Side-chain changes in a minibinder against PhzA1

The target is the phenazine biosynthesis protein PhzA1 from Pseudomonas aeruginosa: MNGQRYRETPLDIERLRRLNRATVERYMAMKGAERLQRHSLFVEDGCAGNWTTESGEPLVFRGHESLRRLAEWLERCFPDWEWHNVRIFETEDPNHFWVECDGRGKALVPGYPQGYCENHYIHSFELENGRIKRNREFMNPIQKLRALGIAVPQIKRDGIPT

The starting design is a helical minibinder of 82 residues: SMLAQLKEMRKEVDALAAEDDPEGQQIRRIIDGLMKMLRELDAQDDSEDSLADKEFTYKVLLQFGQDFKQSTANFLARLRAQ

Predicted starting complex, target first:
Amino acid sequence: MNGQRYRETPLDIERLRRLNRATVERYMAMKGAERLQRHSLFVEDGCAGNWTTESGEPLVFRGHESLRRLAEWLERCFPDWEWHNVRIFETEDPNHFWVECDGRGKALVPGYPQGYCENHYIHSFELENGRIKRNREFMNPIQKLRALGIAVPQIKRDGIPT
Amino acid sequence: SMLAQLKEMRKEVDALAAEDDPEGQQIRRIIDGLMKMLRELDAQDDSEDSLADKEFTYKVLLQFGQDFKQSTANFLARLRAQ
């Protein structure tokens, strides 16, 4: 008997894609207190984080405990945060989605002056059977610094407008 | 420690920046706010939930604190170059 693996049917792939897309849609639609349940959309050892840090090292939170604390912190510090202009892009892989969106809200980070954050985002979602394995956030970190009242130097480069 | 670094930064700002320098005033406010936050964090008990909250909060504060520290160092370097 051969050990060949059978291909998934086109119907199985599309069923998986729709299941995964529904999870991405739910993630992007959660706001306010709904965010406190966001960890439940992830696999047990799933992770989320920001890939565009100023240091170049991703800031990553792994597992339901860590993701729950992240959602609690975000709800306290960005209480009216919402995603806007959400566009979800499917890929050839039924387990991989990209999202373009905007985000805005008050910034109430302890120790820093009260501010307002507006930014443009790209999110990547990798899923397993309708649950998120990894969410990666990509954004302009300069807008984060401005929202916190941290001065950002103006740097001129050849051909770059000031 | 982060608290010790903030205290040293405050001394440098006070020595180099005029009292009415708007950027210096903002930096002083942030230093004082961060020191207050760190003292409050350190005052939490050592229960399991409090330790997890401290660890998470420190992870996030470290990220923002590094950005703020670099921005302050740039400000002080500009003042020293005058």

The site on the target includes a helix bearing R69, L70 and W73, a strand from L59 to F61, and a polar loop containing E54. It extends across the largely nonpolar loop from V109 to P113 and a stretch around L145 and I150. Binder helix 3 runs across most of this surface, while helix 2 meets the nonpolar loop. All structures and binding effects described here are computed, and none has been measured. Each variant is made from the running best, initially the starting design, and compared with it.

1. D49Q, in binder helix 3, leaves predicted binding about the same. The aspartate forms a salt bridge with target R69, whereas the neutral glutamine only brushes R68 and R69. The charge pair therefore seems to contribute little, as is common when water competes for both partners. D49 is retained.

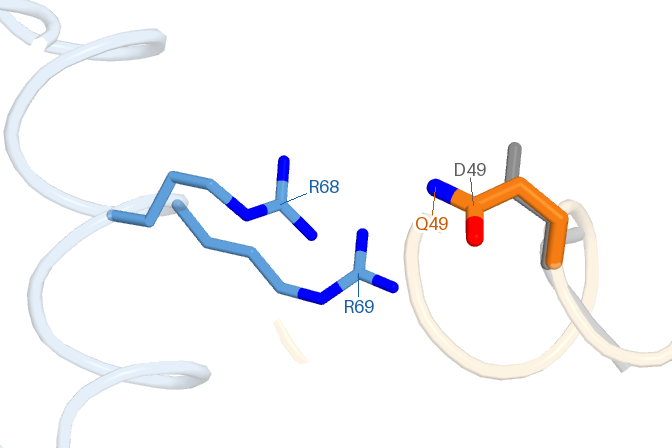
Binder mutation D49Q beside target R68 and R69, with the old side chain gray, the new one orange and target residues blue. Throughout, dashed lines are the polar contacts of just the one model drawn; a bond that most other predictions lack is treated as absent in the text.

2. With G33S in helix 2, predicted binding is weaker. Glycine lies at the edge of contact with target G111, and serine rests against it. Elsewhere, binder D49 gains a backbone hydrogen bond to target R69 but also approaches the like-charged E65. Even a small side chain may disturb how the binder sits against the loop, and the glycine stays.

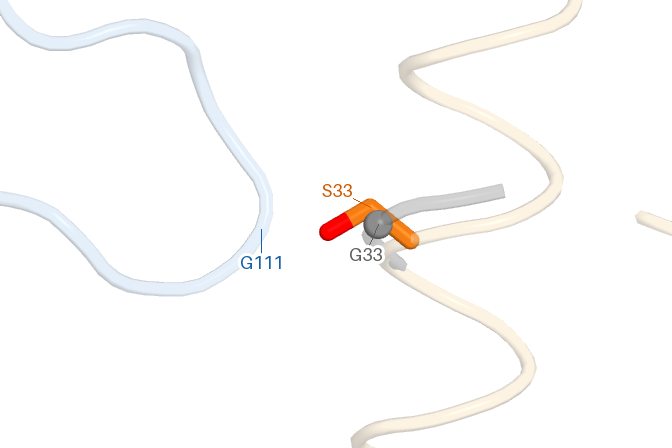
Binder mutation G33S with target G111.

3. The helix 2 mutation Q26H scores below the running best. Glutamine grazes target P113 and G149, while histidine lies against G149 and hydrogen-bonds to its backbone. However, binder Q63 loses contact with target L59, and binder D49 nears target E65. These shifts may outweigh the new bond, and the variant is set aside.

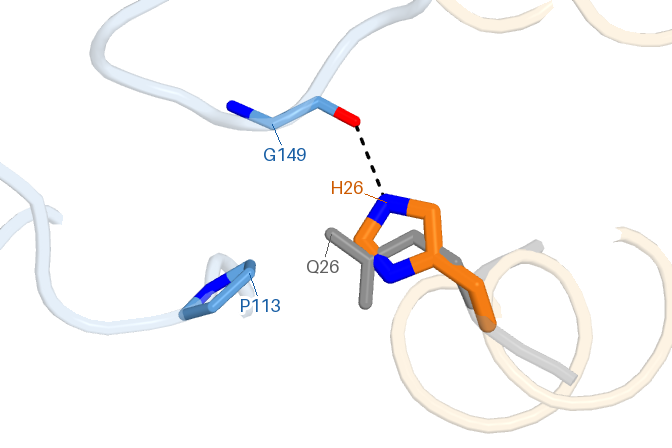
Binder mutation Q26H with target P113 and G149.

4. Combining Q26H and M37F in helix 2 gives a variant predicted to bind far more tightly. H26 again bonds to the backbone of target G149. Where methionine hardly reaches target P110, phenylalanine packs against it, a favorable pairing of aromatic and proline rings. Target W73 gains binder T57 and L61 as partners while losing F64, and binder F68 meets target Y112. Since only M37F separates this variant from the previous one, it probably drives the gain, although its effect without H26 is untested. Both mutations enter the running best.

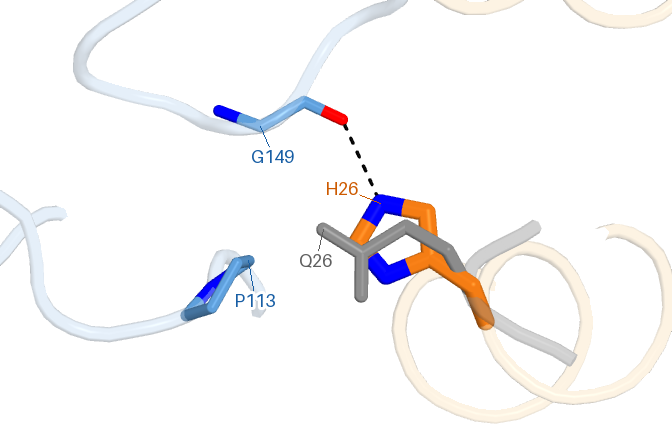
Q26H, one of the paired binder mutations, with target P113 and G149.

5. K59Y in helix 3 makes the design less likely to bind, by the model. Both side chains lie against target L59 and F61, but only lysine hydrogen-bonds to the backbone of target V60. Lysine seems to suit this strand because it combines a nonpolar stem with a polar tip, and it is kept.

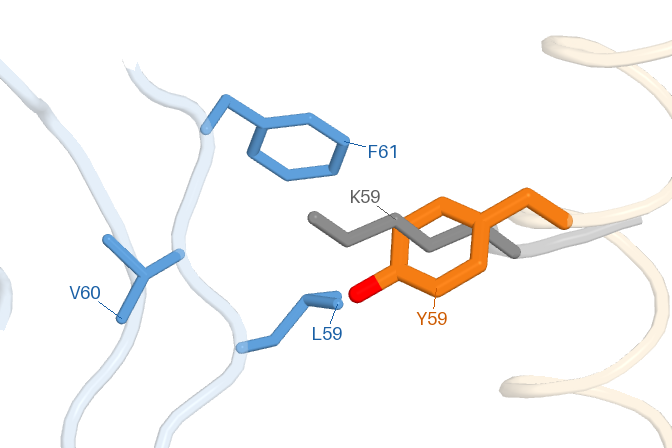
Binder mutation K59Y beside target L59, V60 and F61.

6. The variant carrying G65V in helix 3 is predicted to bind more weakly. Valine, like glycine, makes only glancing contact with target Y112. Meanwhile, packing is lost between binder H26 and target G149, and between binder F68 and target I150. The branched side chain may displace its neighbors without adding useful contact, so G65 remains.

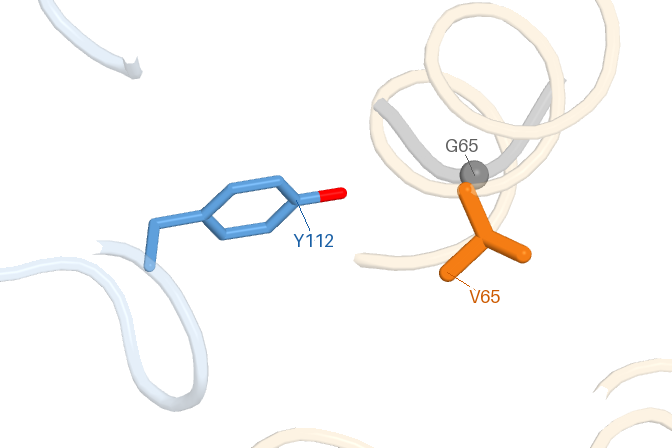
Binder mutation G65V near target Y112.

7. Q63F, also in helix 3, scores below the running best. Phenylalanine keeps the glutamine's contacts with target T53 and L59 and adds K144. Elsewhere, binder T57 and L61 leave target W73, and binder D53 loses a salt bridge to target R69. A bulky ring that cannot hydrogen-bond may fit poorly beside the polar loop, and Q63 is retained.

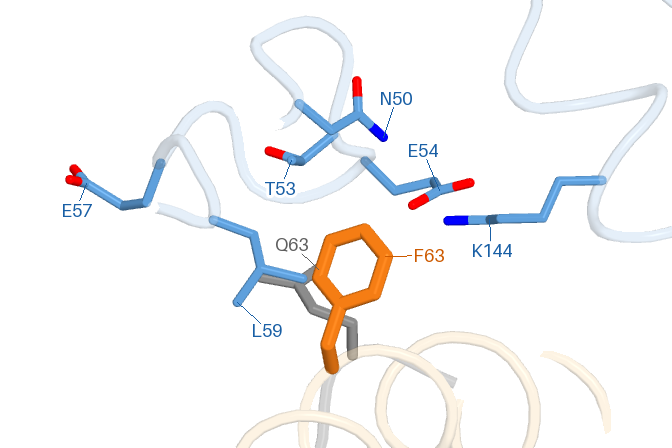
Binder mutation Q63F among target T53, E54, L59 and K144.

8. Predicted binding is weaker with T57L in helix 3. Threonine and leucine both touch target W73, but with leucine present, binder L61 loses that contact and binder Q63 leaves target T53. The larger residue may crowd L61, one helical turn away. A new salt bridge from binder D67 to target K144 does not rescue the variant, and T57 stays.

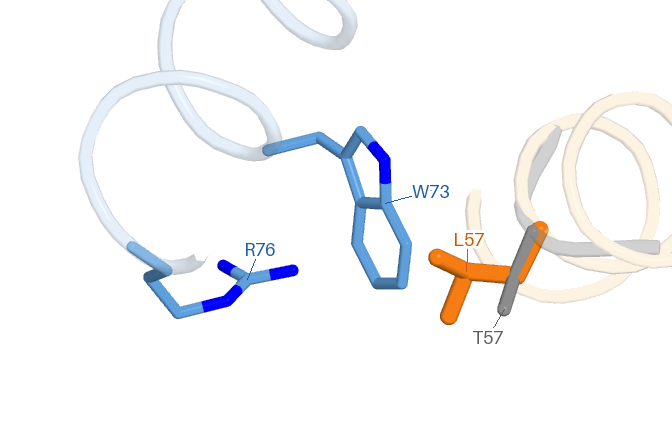
Binder mutation T57L with target W73 and R76.

9. L61M in helix 3 scores slightly above the running best. Methionine preserves the leucine's contact with target W73 and also reaches V109, although binder Q63 loses its packing against target T53. A longer, flexible chain plausibly spans the two hydrophobic residues more easily than a branched one. The mutation is carried forward.

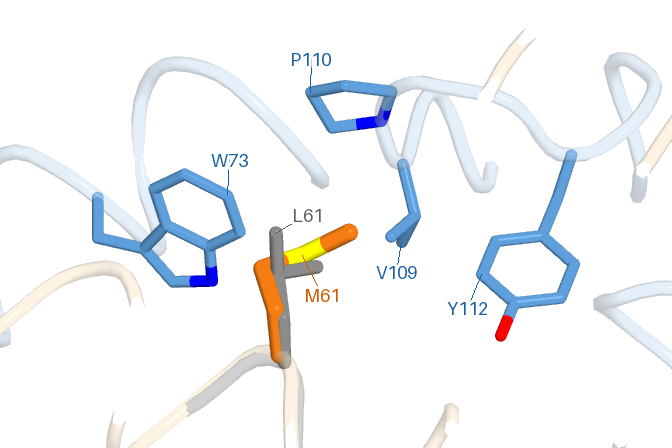
Binder mutation L61M among target W73, V109, P110 and Y112.

10. With D67A in helix 3, predicted binding is slightly stronger. Aspartate places a negative charge close to target E54. Alanine removes that pairing while still touching target E54 and L145. Relief of repulsion is the likely explanation, perhaps helped by alanine's preference for helices, and this variant becomes the running best.

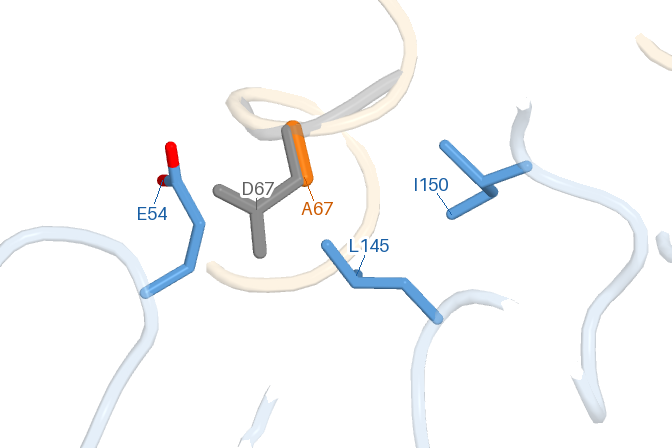
Binder mutation D67A beside target E54, L145 and I150.

11. The helix 3 variant F64V is predicted to bind slightly more tightly. Phenylalanine contacts target W73, V109, Y112, K144 and L148, with a backbone hydrogen bond to Y112, whereas valine keeps only the packing against Y112. Next door, binder Q63 gains hydrogen bonds to target S55 and the backbone of E57. The smaller residue may let the helix settle toward the polar loop, offsetting the lost contacts. V64 is adopted.

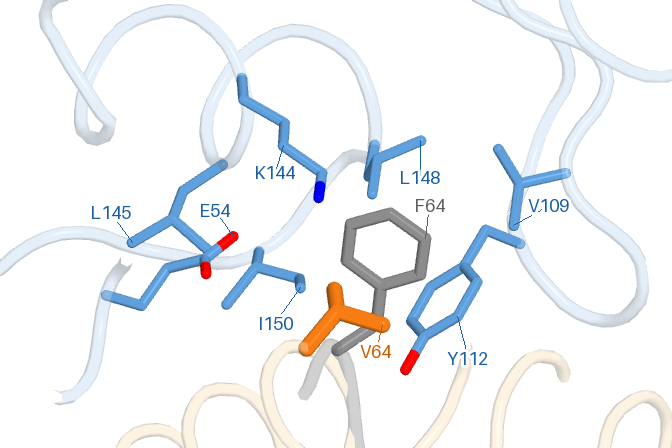
Binder mutation F64V among target V109, Y112, K144 and L148.

12. Together, M35K in helix 2 and D49E in helix 3 score about level with the running best. Neither residue at binder position 35 makes lasting contact with the target. Glutamate at 49 preserves the salt bridge to target R69 but comes near the negative E65. The mutations may each be neutral or may cancel, and neither is kept.

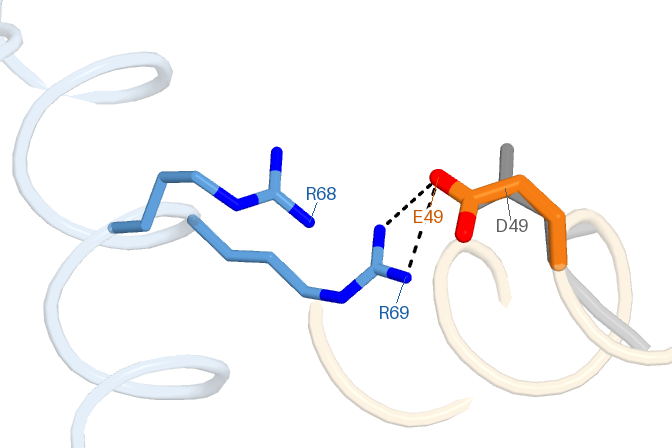
D49E, one of the paired binder mutations, with target R68 and R69.

13. F68W in helix 3 weakens predicted binding. Tryptophan touches target Y112 and I150, just as phenylalanine does. However, binder Q63 loses its hydrogen bonds to target S55 and E57, and binder Q66 bonds to S55 instead. The larger ring may shift the helix unfavorably, and F68 stays.

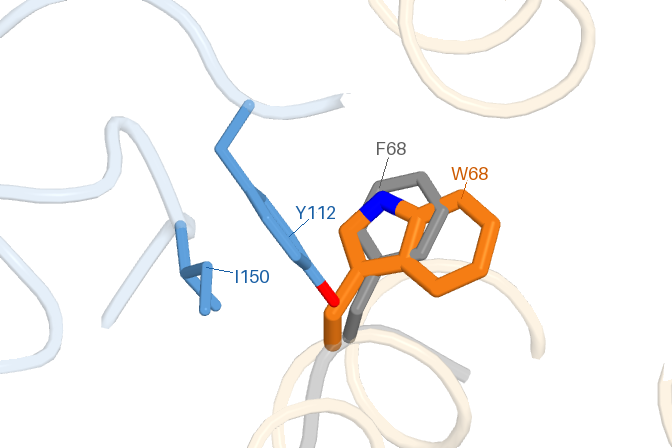
Binder mutation F68W with target Y112 and I150.

14. By the model, the helix 3 variant F56N is less likely to bind. Phenylalanine nestles among target F61, R69, L70 and W73. Asparagine keeps only R69, adding a hydrogen bond to its backbone, and binder Q63 loses its bonds to the polar loop. A small amide apparently cannot replace a ring on this mostly hydrophobic patch, so F56 is retained.

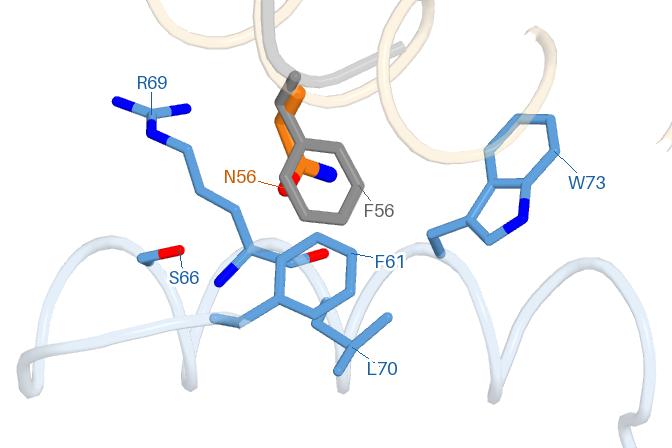
Binder mutation F56N among target F61, R69, L70 and W73.

15. L34M in helix 2 scores slightly below the running best. Leucine covers target G111 and Y112, but methionine holds only Y112. Hydrogen bonds from binder Q63 and S71 to the target backbone at E57 and A151 also disappear. Leucine's branched shape may match this loop a little better, and it remains.

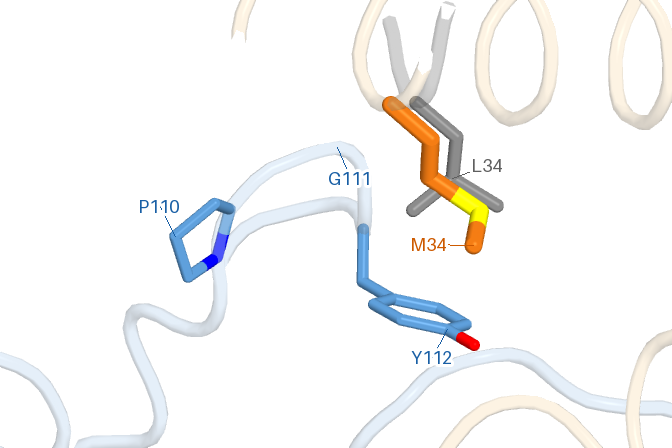
Binder mutation L34M beside target P110, G111 and Y112.

16. With I30H in helix 2, predicted binding is far weaker. Histidine keeps the isoleucine's partners, target Y112 and P113, while binder F37 parts from target W73 and binder F68 from target Y112. Other contacts form, so the contacts alone do not explain so large a drop. Burying a polar ring against nonpolar residues may be costly, and I30 is kept.

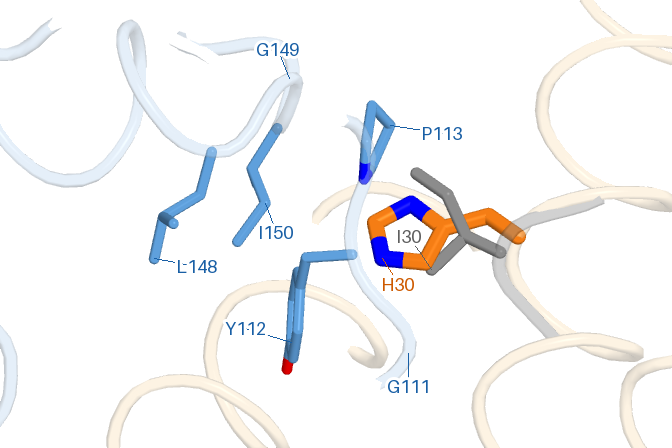
Binder mutation I30H among target Y112, P113, L148 and I150.

The best design overall carries Q26H, M37F, L61M, F64V and D67A: SMLAQLKEMRKEVDALAAEDDPEGQHIRRIIDGLMKFLRELDAQDDSEDSLADKEFTYKVMLQVGQAFKQSTANFLARLRAQ

It scores far above the starting design, and its interface is predicted with confidence.

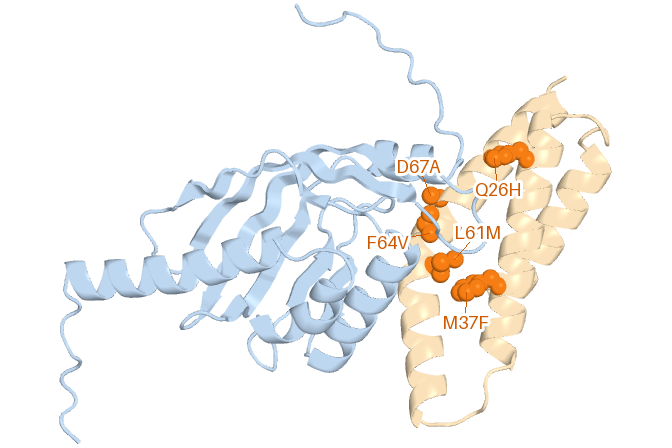
The final complex, with the target pale blue, the binder pale orange and side chains that differ from the start shown as orange spheres.

Against this target, the predictions favor closely fitted hydrophobic side chains on both helices. On binder helix 2, these are aliphatic I30 and L34 against the target loop around Y112, and aromatic F37 against target P110 and W73. On helix 3, they are aromatic F56 in the patch around target F61 and W73, V60 beside it, flexible M61 reaching target V109, and F68 against target Y112 and I150. Smaller nonpolar residues are modestly preferred at binder positions 64 and 67.

The favored polar residues are binder K59, which bonds to the target strand, and Q63, which bonds to the loop around target S55. Binder H26 and S71 also bond to the target backbone, but neither has a separately demonstrated benefit, and the charge at position 49 appears to matter little. The predictions argue against an acidic side chain beside target E54, polar replacements at binder positions 30 and 56, and added bulk at 33, 57, 63, 65 and 68.